Mutating a minibinder against a Bradyrhizobium LprI domain protein

The target was the lysozyme inhibitor LprI N-terminal domain-containing protein from Bradyrhizobium.

Target sequence: MRQATSKAGTGSSANRQQVLSLAAGIALLAGVTTAHAQSTGIASCDDFLTKYDACVVSKVPEAQRAMYKTQIDQTRKAWVDMAKNPSTKATMEATCKQTLDATKASLTAYGCSF

Starting binder sequence: NNKKKSKKEQKKILKAIRKLIKLLQDLIRLRRNRALSARILRRFAQIIFFQIDQLIEQAPEDDEDFRELIQAFQNVKRKIQKALN

Predicted structure:
Amino acid sequence: MRQATSKAGTGSSANRQQVLSLAAGIALLAGVTTAHAQSTGIASCDDFLTKYDACVVSKVPEAQRAMYKTQIDQTRKAWVDMAKNPSTKATMEATCKQTLDATKASLTAYGCSF
Amino acid sequence: NNKKKSKKEQKKILKAIRKLIKLLQDLIRLRRNRALSARILRRFAQIIFFQIDQLIEQAPEDDEDFRELIQAFQNVKRKIQKALN
Repeated sequence: MRQATSKAGTGSSANRQQVLSLAAGIALLAGVTTAHAQSTGIASCDDFLTKYDACVVSKVPEAQRAMYKTQIDQTRKAWVDMAKNPSTKATMEATCKQTLDATKASLTAYGCSF
Repeated sequence: NNKKKSKKEQKKILKAIRKLIKLLQDLIRLRRNRALSARILRRFAQIIFFQIDQLIEQAPEDDEDFRELIQAFQNVKRKIQKALN
């Protein structure tokens, strides 16, 4: 990532047209992002959390949405913390897999897909 | 609002609850062996309790297997509380 920072101060040859038609070259800002603070470090668990949040926003009734959003945030934080500790990482991976199966079962009534 | 679930769906719900209860039991064992801190046990347990509660809301009300699992869940909750103290 050329300016592997959040700043857009690359102003050398960057133009709007390059931003629009970024095709063959690696979009250098499309590489590593600063969003890893919310990543669990396990792609399938991160994918599940993203789909869980999308389900809550789009399918869960408004009255229950805040409760689920809080649960998702707490789950993500717990899994991120556990993934940093080698002694708990295997436990986190098992929890993620079993929680994914349970969440699929419980949210089927809302019509979510995972 | 999910009143009438098929027998196949009911079995999936019961199986999911059983797996989550077993996971809680495994976490208690890890805590007793000091492989898991009390803070992390509390966070795992809270997440898993929520998932079990959501599954219970969708399970059949007058099913004996389901009633047995609710009792097992209450027992493991008590054990989690002891492991946190």

All target–binder structures were computed models, and the binding outcomes drawn from them were predicted rather than measured.

The first variant, Lys19Tyr + Phe50His + Gln51Leu, was expected to reduce affinity relative to the starting binder, which served as the template. In the template's second helix, Phe50 packed against target Met67, Tyr68 and Gln71, while Gln51 touched target Thr99 and hydrogen-bonded to target Thr103. The variant could not be placed reliably on the target. Leucine cannot make that side-chain hydrogen bond and histidine is more polar than phenylalanine, so either change may have contributed.

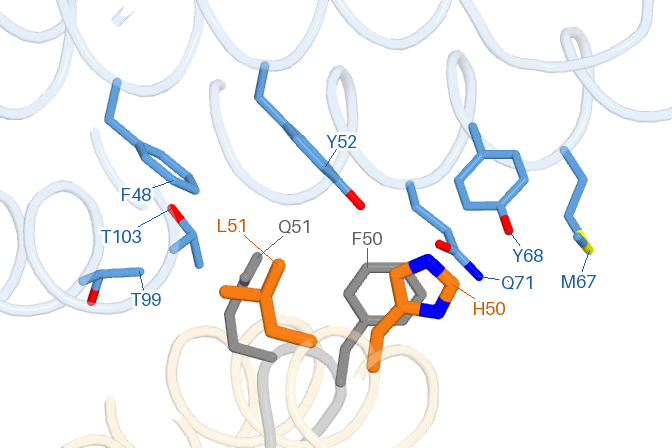
Gln51Leu and Phe50His, with old side chains in gray, new ones in orange, and target residues including Met67, Tyr68, Gln71 and Thr103 in blue. Each close-up shows one of several predicted models, with close polar atoms joined by dashes; the text counts only contacts that most of the models share.

Ala35Met + Leu36Phe + Phe44Arg + Leu55Ile was also expected to reduce affinity, and it gave no dependable complex. Binder Phe44 had rested on target Trp79, Met82 and Thr95, a largely nonpolar patch where arginine's charge would probably be hard to bury. The binder's loop residues 35 and 36 had only grazed the target.

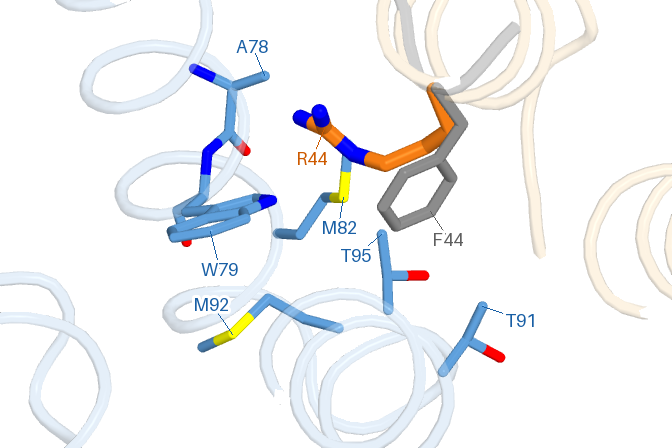
Phe44Arg overlaid on the template's pose, near target Trp79, Met82 and Thr95.

Reduced affinity was likewise predicted for Phe44Ser + Phe50Val. The pair removed two rings from the binder's second helix, one beside target Trp79 and the other beside target Tyr68, and no clear binding mode remained. Losing both packing surfaces at once may have been too costly.

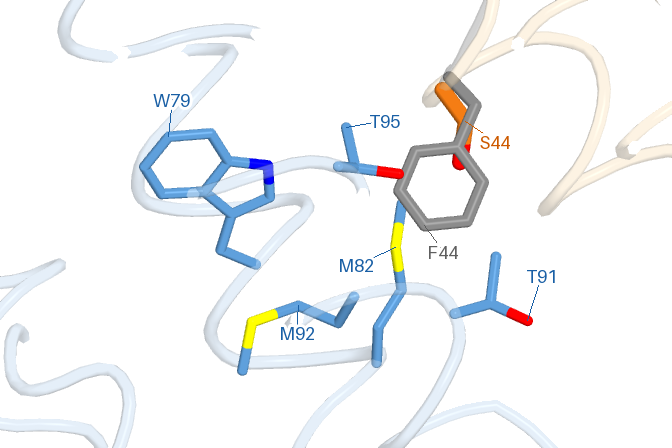
Phe44Ser overlaid on the template's pose, with target Trp79, Met82 and Thr95.

Leu20Phe + Leu23His + Ile40Tyr + Leu55Phe was expected to lower affinity. In the template, Leu20, Leu23 and Leu55 lay along the helical stretch of the target from Thr95 to Ala105, and Ile40 met target Met82. Four rings in place of aliphatic side chains may have crowded the helices apart, though the variant's placement was too uncertain to show this.

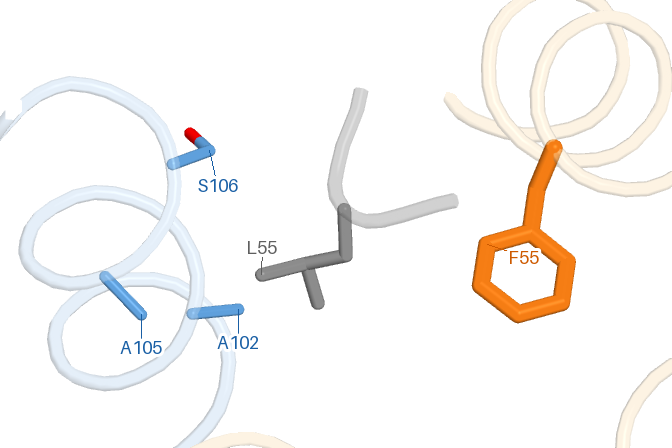
Leu55Phe overlaid on the template's pose, beside target Ala102, Ala105 and Ser106.

Ile40Val + Phe44Val + Gln51His + Glu57Gln was expected to enhance affinity and became the template. Both valines kept contact with target Met82, although position 44 gave up target Trp79 and Thr95. Binder His51 lacked the hydrogen bond to target Thr103 but packed against target Tyr52 and Ala102 as well as Thr99. Binder Ile47 gained contact with target Gln74, while position 57 had no lasting contact before or after. Smaller side chains and broader packing by histidine may together have seated the second helix better.

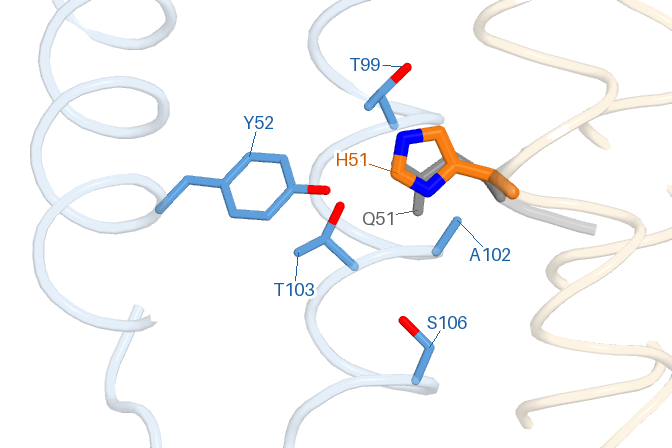
Gln51His among target Tyr52, Thr99, Ala102 and Thr103.

On the new template, Ala16Ile + Phe50Gln + Leu55Asp + Gln58Trp was expected to reduce affinity greatly. Binder Leu55 had covered target Ala102, Ala105 and Ser106, and Gln58 had hydrogen-bonded to that serine's backbone. No reliable complex emerged, but a carboxylate facing two alanine methyl groups was a plausible liability, as was the loss of the glutamine amide.

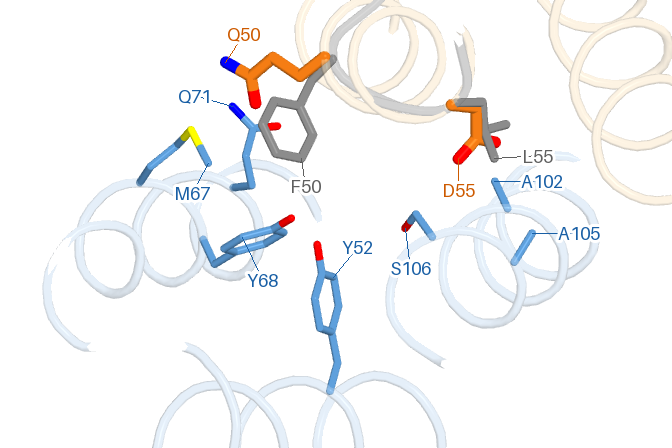
Phe50Gln and Leu55Asp overlaid on the template's pose, with target Met67, Tyr68, Ala102 and Ala105.

For Leu30Tyr + Phe50Asn + Leu55Glu, the prediction was reduced affinity, with the binding geometry unresolved. Binder Leu30 had touched target Thr91, where tyrosine would need more room. The other mutations put an amide opposite target Met67 and a charge opposite target Ala102 and Ala105, probably poor substitutes for nonpolar packing.

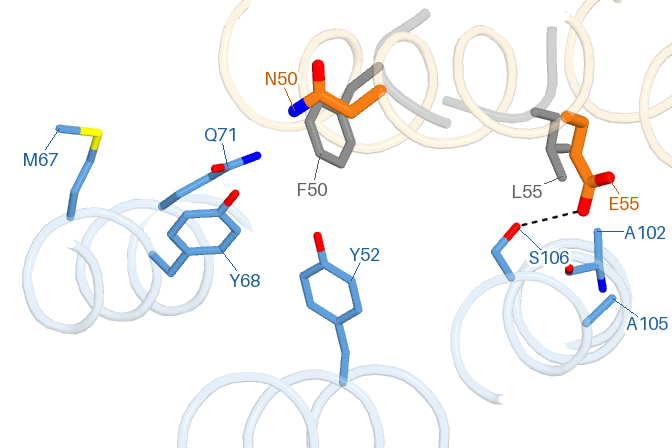
Leu55Glu and Phe50Asn near target Met67, Tyr68, Ala102 and Ala105.

Lys19Leu + Leu23Asn + Leu36Thr + Phe50Met was expected to reduce affinity. In the template, Lys19 and Leu23 both lay against target Gln98, Leu23 also met target Thr95, and Leu36 touched target Thr88. Shorter, more polar residues at 23 and 36 may have weakened this packing, but the variant's own contacts could not be assigned.

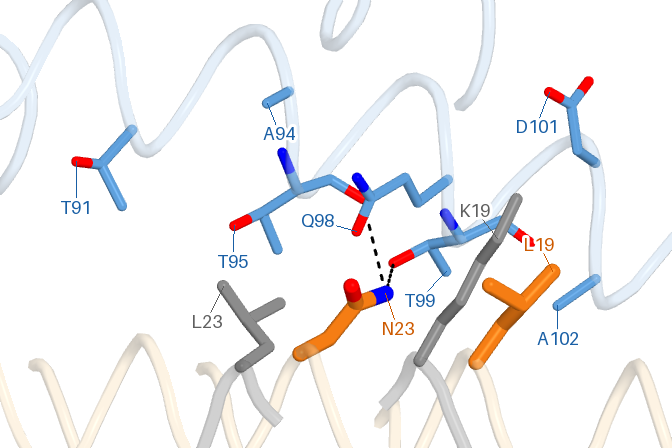
Leu23Asn and Lys19Leu facing target Ala94, Thr95, Gln98 and Asp101.

Leu20Asn + Phe50Met + Gln54Asp was expected to leave affinity about unchanged, so the template was kept. Binder Asn20 retained packing with target Gln98 and added a hydrogen bond to it, whereas Met50 and Asp54 made no persistent contact. Binder Leu27 and Ile48 gained target Thr91 and Thr95, respectively, while binder positions 47, 51 and 55 lost some packing. The gains apparently offset the losses, and Phe50 was dispensable in this combination.

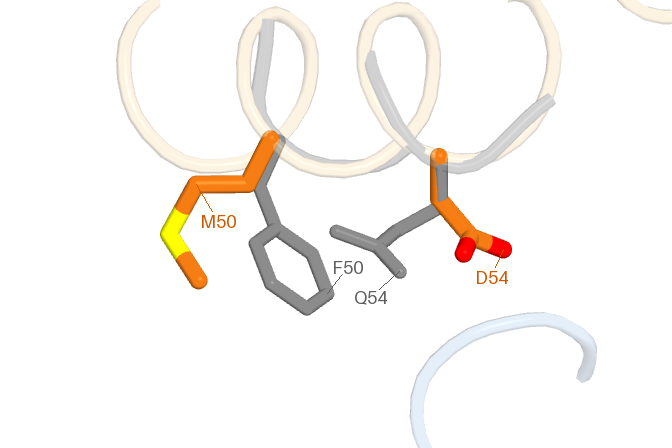
Phe50Met and Gln54Asp, with the template overlaid on the variant's pose and no target residue near enough to draw.

Little change in affinity was predicted for Ala35Glu + Arg43Lys + Ile47Val + Gln74Arg, which was not adopted. Binder Lys43 preserved arginine's salt bridge to target Asp81 and also touched target Ala78. Val47 still met target Thr75 but lost target Gln74, and Glu35 reached target Ser87. The binder's own position 74, in its third helix, stayed out of the interface.

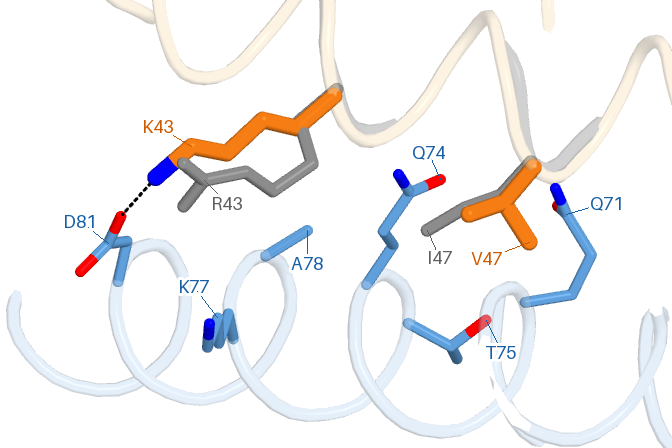
Ile47Val and Arg43Lys beside target Gln74, Thr75, Ala78 and Asp81.

Lys19Val + Val40Arg + Gln54Tyr + Gln58Phe was expected to reduce affinity sharply, and no trustworthy arrangement of the two proteins was found. Arginine introduced a long, charged side chain where binder Val40 had met target Met82, and phenylalanine could not reproduce the hydrogen bond from binder Gln58 to target Ser106. Either could have contributed.

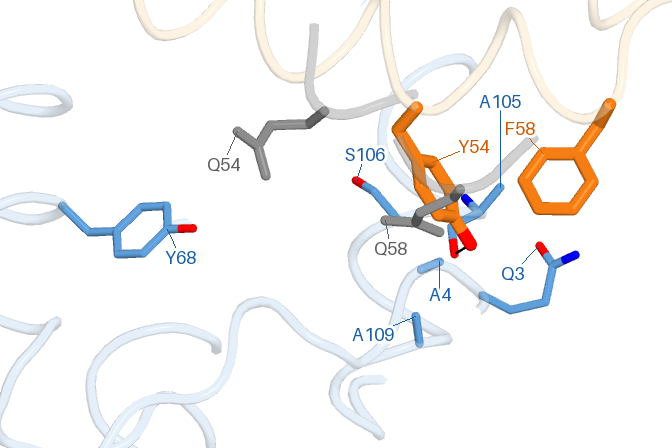
Gln54Tyr and Gln58Phe with target Tyr68, Ala105, Ser106 and Ala109.

A large reduction in affinity was also expected from Leu23Lys + Val40Leu + Val44Tyr + Phe50Tyr. The variant placed a charge where binder Leu23 had packed against target Thr95 and Gln98, and it enlarged both valines facing target Met82. Charge burial and crowding were reasonable suspects, although there was no settled complex to inspect.

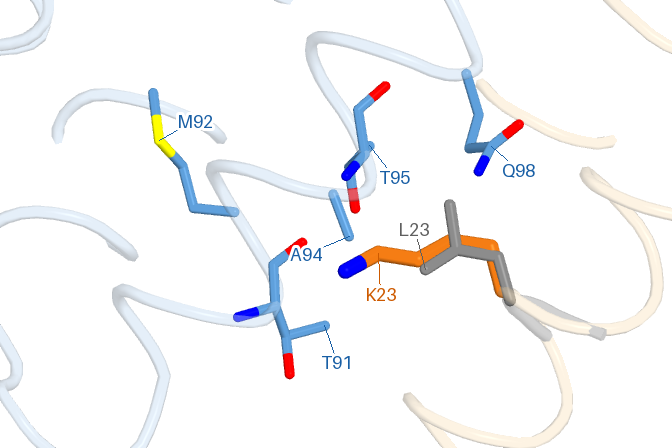
Leu23Lys overlaid on the template's pose, near target Ala94, Thr95 and Gln98.

Lys19Val + Leu30Met + Ala35Met was predicted to reduce affinity and left the binder's position uncertain. Valine may have been too short to reach target Gln98 as Lys19 had. Binder Leu30 had met target Thr91 and Ala35 had only brushed the target, so the old contacts offered no firm explanation.

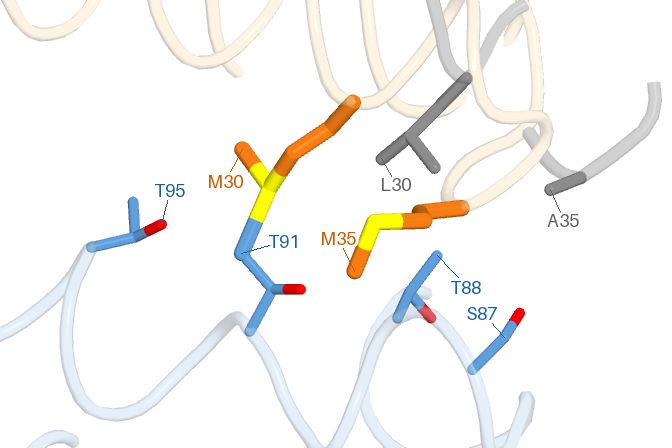
Leu30Met and Ala35Met near target Ser87, Thr88 and Thr91.

Leu30Val + Arg43Ala + Val44Ala + Gln58Met was expected to have little effect on affinity and was not carried forward. The salt bridge to target Asp81 and the hydrogen bond to target Ser106 disappeared, along with most packing by positions 30 and 44. The binder shifted, losing first-helix contacts with target Thr95 and Gln98 but bringing Lys19 onto target Ala102 and Ile47 onto target Phe48 and Tyr52. This new packing may have compensated.

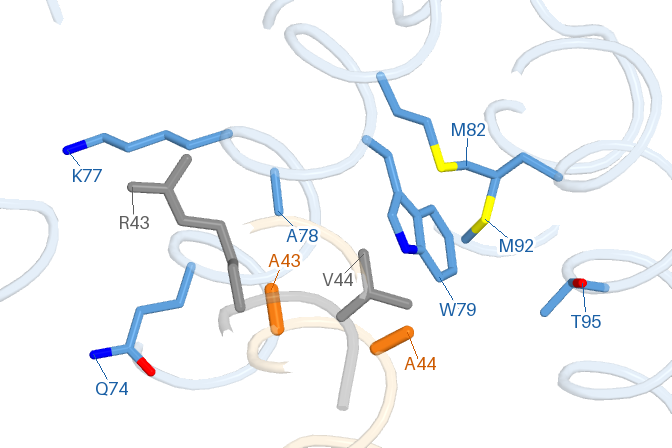
Arg43Ala and Val44Ala opposite target Ala78, Trp79 and Met82.

Ala16Ile + Leu27Tyr + Arg43Gln was expected to enhance affinity greatly and became the template. Two first-helix positions that had only skimmed the target now engaged it. Ile16 packed against target Asp101 and Ala102, while Tyr27 lay against target Met82 and Thr91 and hydrogen-bonded to target Thr95, a mixed surface suited to a ring bearing a hydroxyl. Position 43 exchanged its salt bridge for packing against target Ala78. The added first-helix contacts probably drove the gain, although no mutation was tested alone and Ala16Ile had also appeared in a much poorer variant.

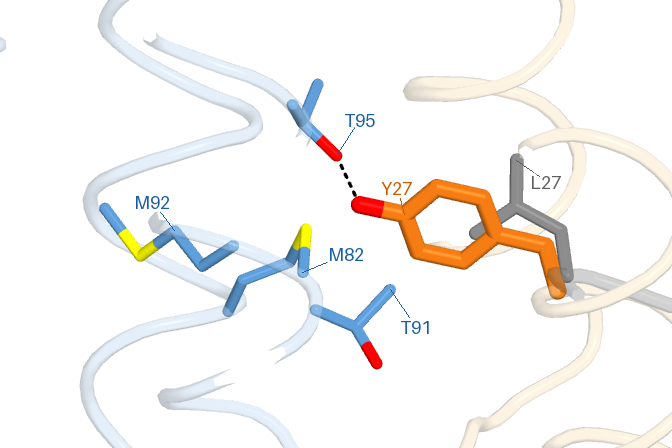
Leu27Tyr among target Met82, Thr91, Met92 and Thr95.

Against this template, Leu23Met + Ala35Arg + Ile47Val + Phe50Leu was expected to reduce affinity substantially. Binder Leu50 kept target Gln71 but lost target Met67 and Tyr68. Met23 traded target Ala94 for Gln98, and binder Leu20 and Leu30 lost their packing against target Gln98 and Thr91. Arg35 retained the backbone hydrogen bond to target Asn85, and Val47 still met target Thr75. The damage therefore seemed to lie at position 50 and along the first helix.

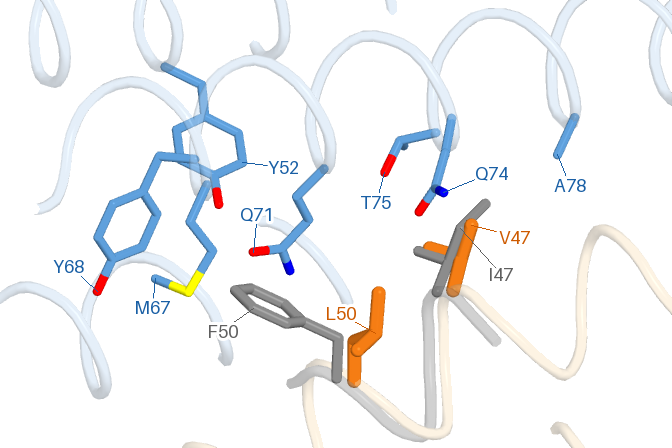
Phe50Leu and Ile47Val with target Met67, Tyr68, Gln71 and Thr75.

Enhanced affinity was predicted for Ile47Val + Ile48Val, which became the template. Each mutation removed a single carbon, and local contacts did not explain the gain: position 47 still touched target Thr75, and position 48 still had no stable partner. Elsewhere, binder Leu36 gained target Met82, while Val40 packed against target Asp81 and Gln43 hydrogen-bonded to it. The trimming may have let the second helix and its preceding loop settle closer. The result also suggested that Ile47Val alone had not caused the previous variant's decline.

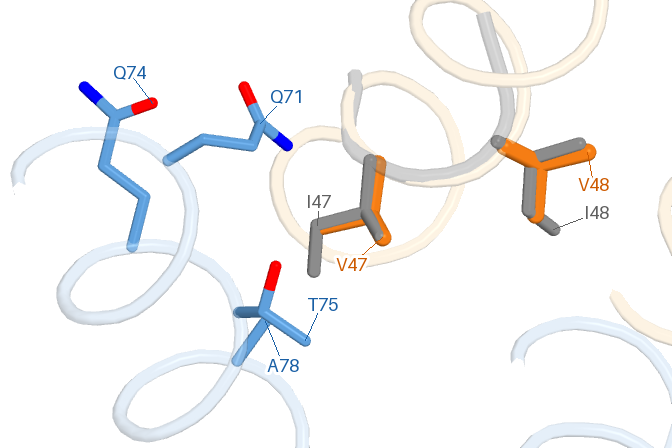
Ile47Val and Ile48Val, shown with target Gln71, Gln74, Thr75 and Ala78.

Leu30His + Ala35Tyr + Leu36Tyr + Phe50Thr was expected to reduce affinity greatly, and it yielded no convincing complex. In the template, Leu30, Ala35 and Leu36 met target Thr91, Asn85 and Met82, respectively, and three new rings may have overfilled that region. Threonine also offered much less surface than Phe50 had to target Met67 and Gln71.

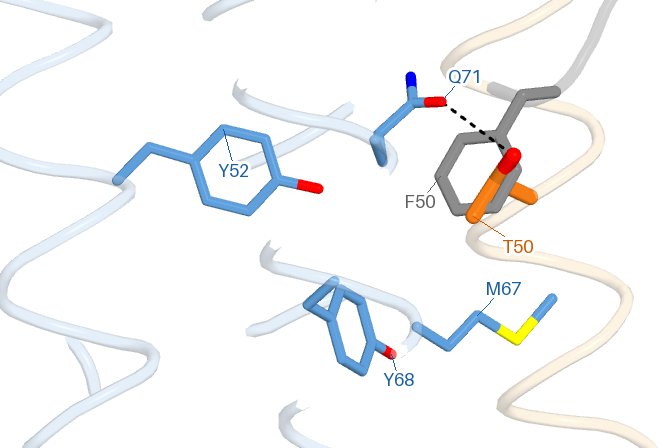
Phe50Thr beside target Tyr52, Met67, Tyr68 and Gln71.

With Tyr27Asn + His51Gln + Gln54Tyr + Gln58His, a steep reduction in affinity was expected. The variant removed the binder rings that had packed against target Met82 and Thr91 and against target Thr99 and Ala102. It also replaced the glutamines that had hydrogen-bonded to target Tyr68 and Ser106. Its binding mode was undefined, plausibly because so much of the interface changed at once.

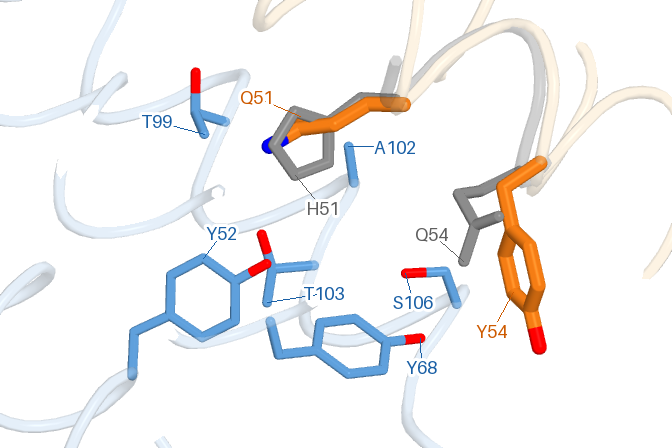
His51Gln and Gln54Tyr overlaid on the template's pose, with target Tyr52, Tyr68, Thr99 and Ala102.

The best design was thus the starting binder with Ala16Ile + Leu27Tyr + Ile40Val + Arg43Gln + Phe44Val + Ile47Val + Ile48Val + Gln51His + Glu57Gln. Its interface was modeled with confidence, and its predicted affinity was far higher than at the start.

Final binder sequence: NNKKKSKKEQKKILKIIRKLIKLLQDYIRLRRNRALSARVLRQVAQVVFFHIDQLIQQAPEDDEDFRELIQAFQNVKRKIQKALN

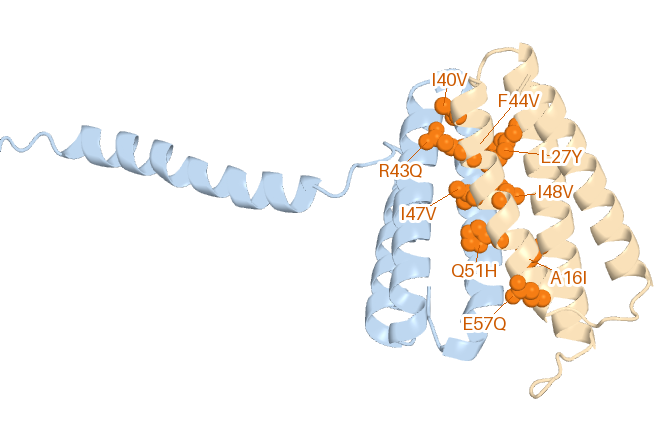
The final complex, with the target in pale blue, the binder in pale orange and side chains that differ from the start as orange spheres.

The predictions favored a binder that laid two helices and their connecting loop across the target's helical surface. On the binder's first helix, they favored aliphatic side chains long enough to reach the target: Ile16 at target Asp101 and Ala102, Leu23 at target Ala94 and Thr95, and Leu30 at target Thr91. Binder Lys19 and Leu20 covered target Gln98, and Tyr27 combined packing against target Met82 with a hydrogen bond to target Thr95.

On the second helix, they favored compact valines at 40, 44 and 47, facing the target surface formed by Thr75, Ala78 and Met82. Larger side chains followed, with Phe50 at target Met67 and Gln71, His51 at target Thr99 and Ala102, and Leu55 at target Ala102 and Ala105. Binder glutamines 43, 54 and 58 supplied hydrogen bonds to target Asp81, Tyr68 and the Ser106 backbone. Position 43 needed no charge, and in the final model binder Arg39 formed the salt bridge to target Asp81, despite lying near the like charge of target Lys77.

The predictions disfavored variants with charges at binder positions 23, 40, 44 or 55, or with new aromatic rings at 30, 36, 40, 44 or 55. Every variant that replaced Leu23 or Leu55 fared worse, as did all but one that replaced Phe50. Because mutations always came in groups, these preferences were better supported as a pattern than as rules for any single residue.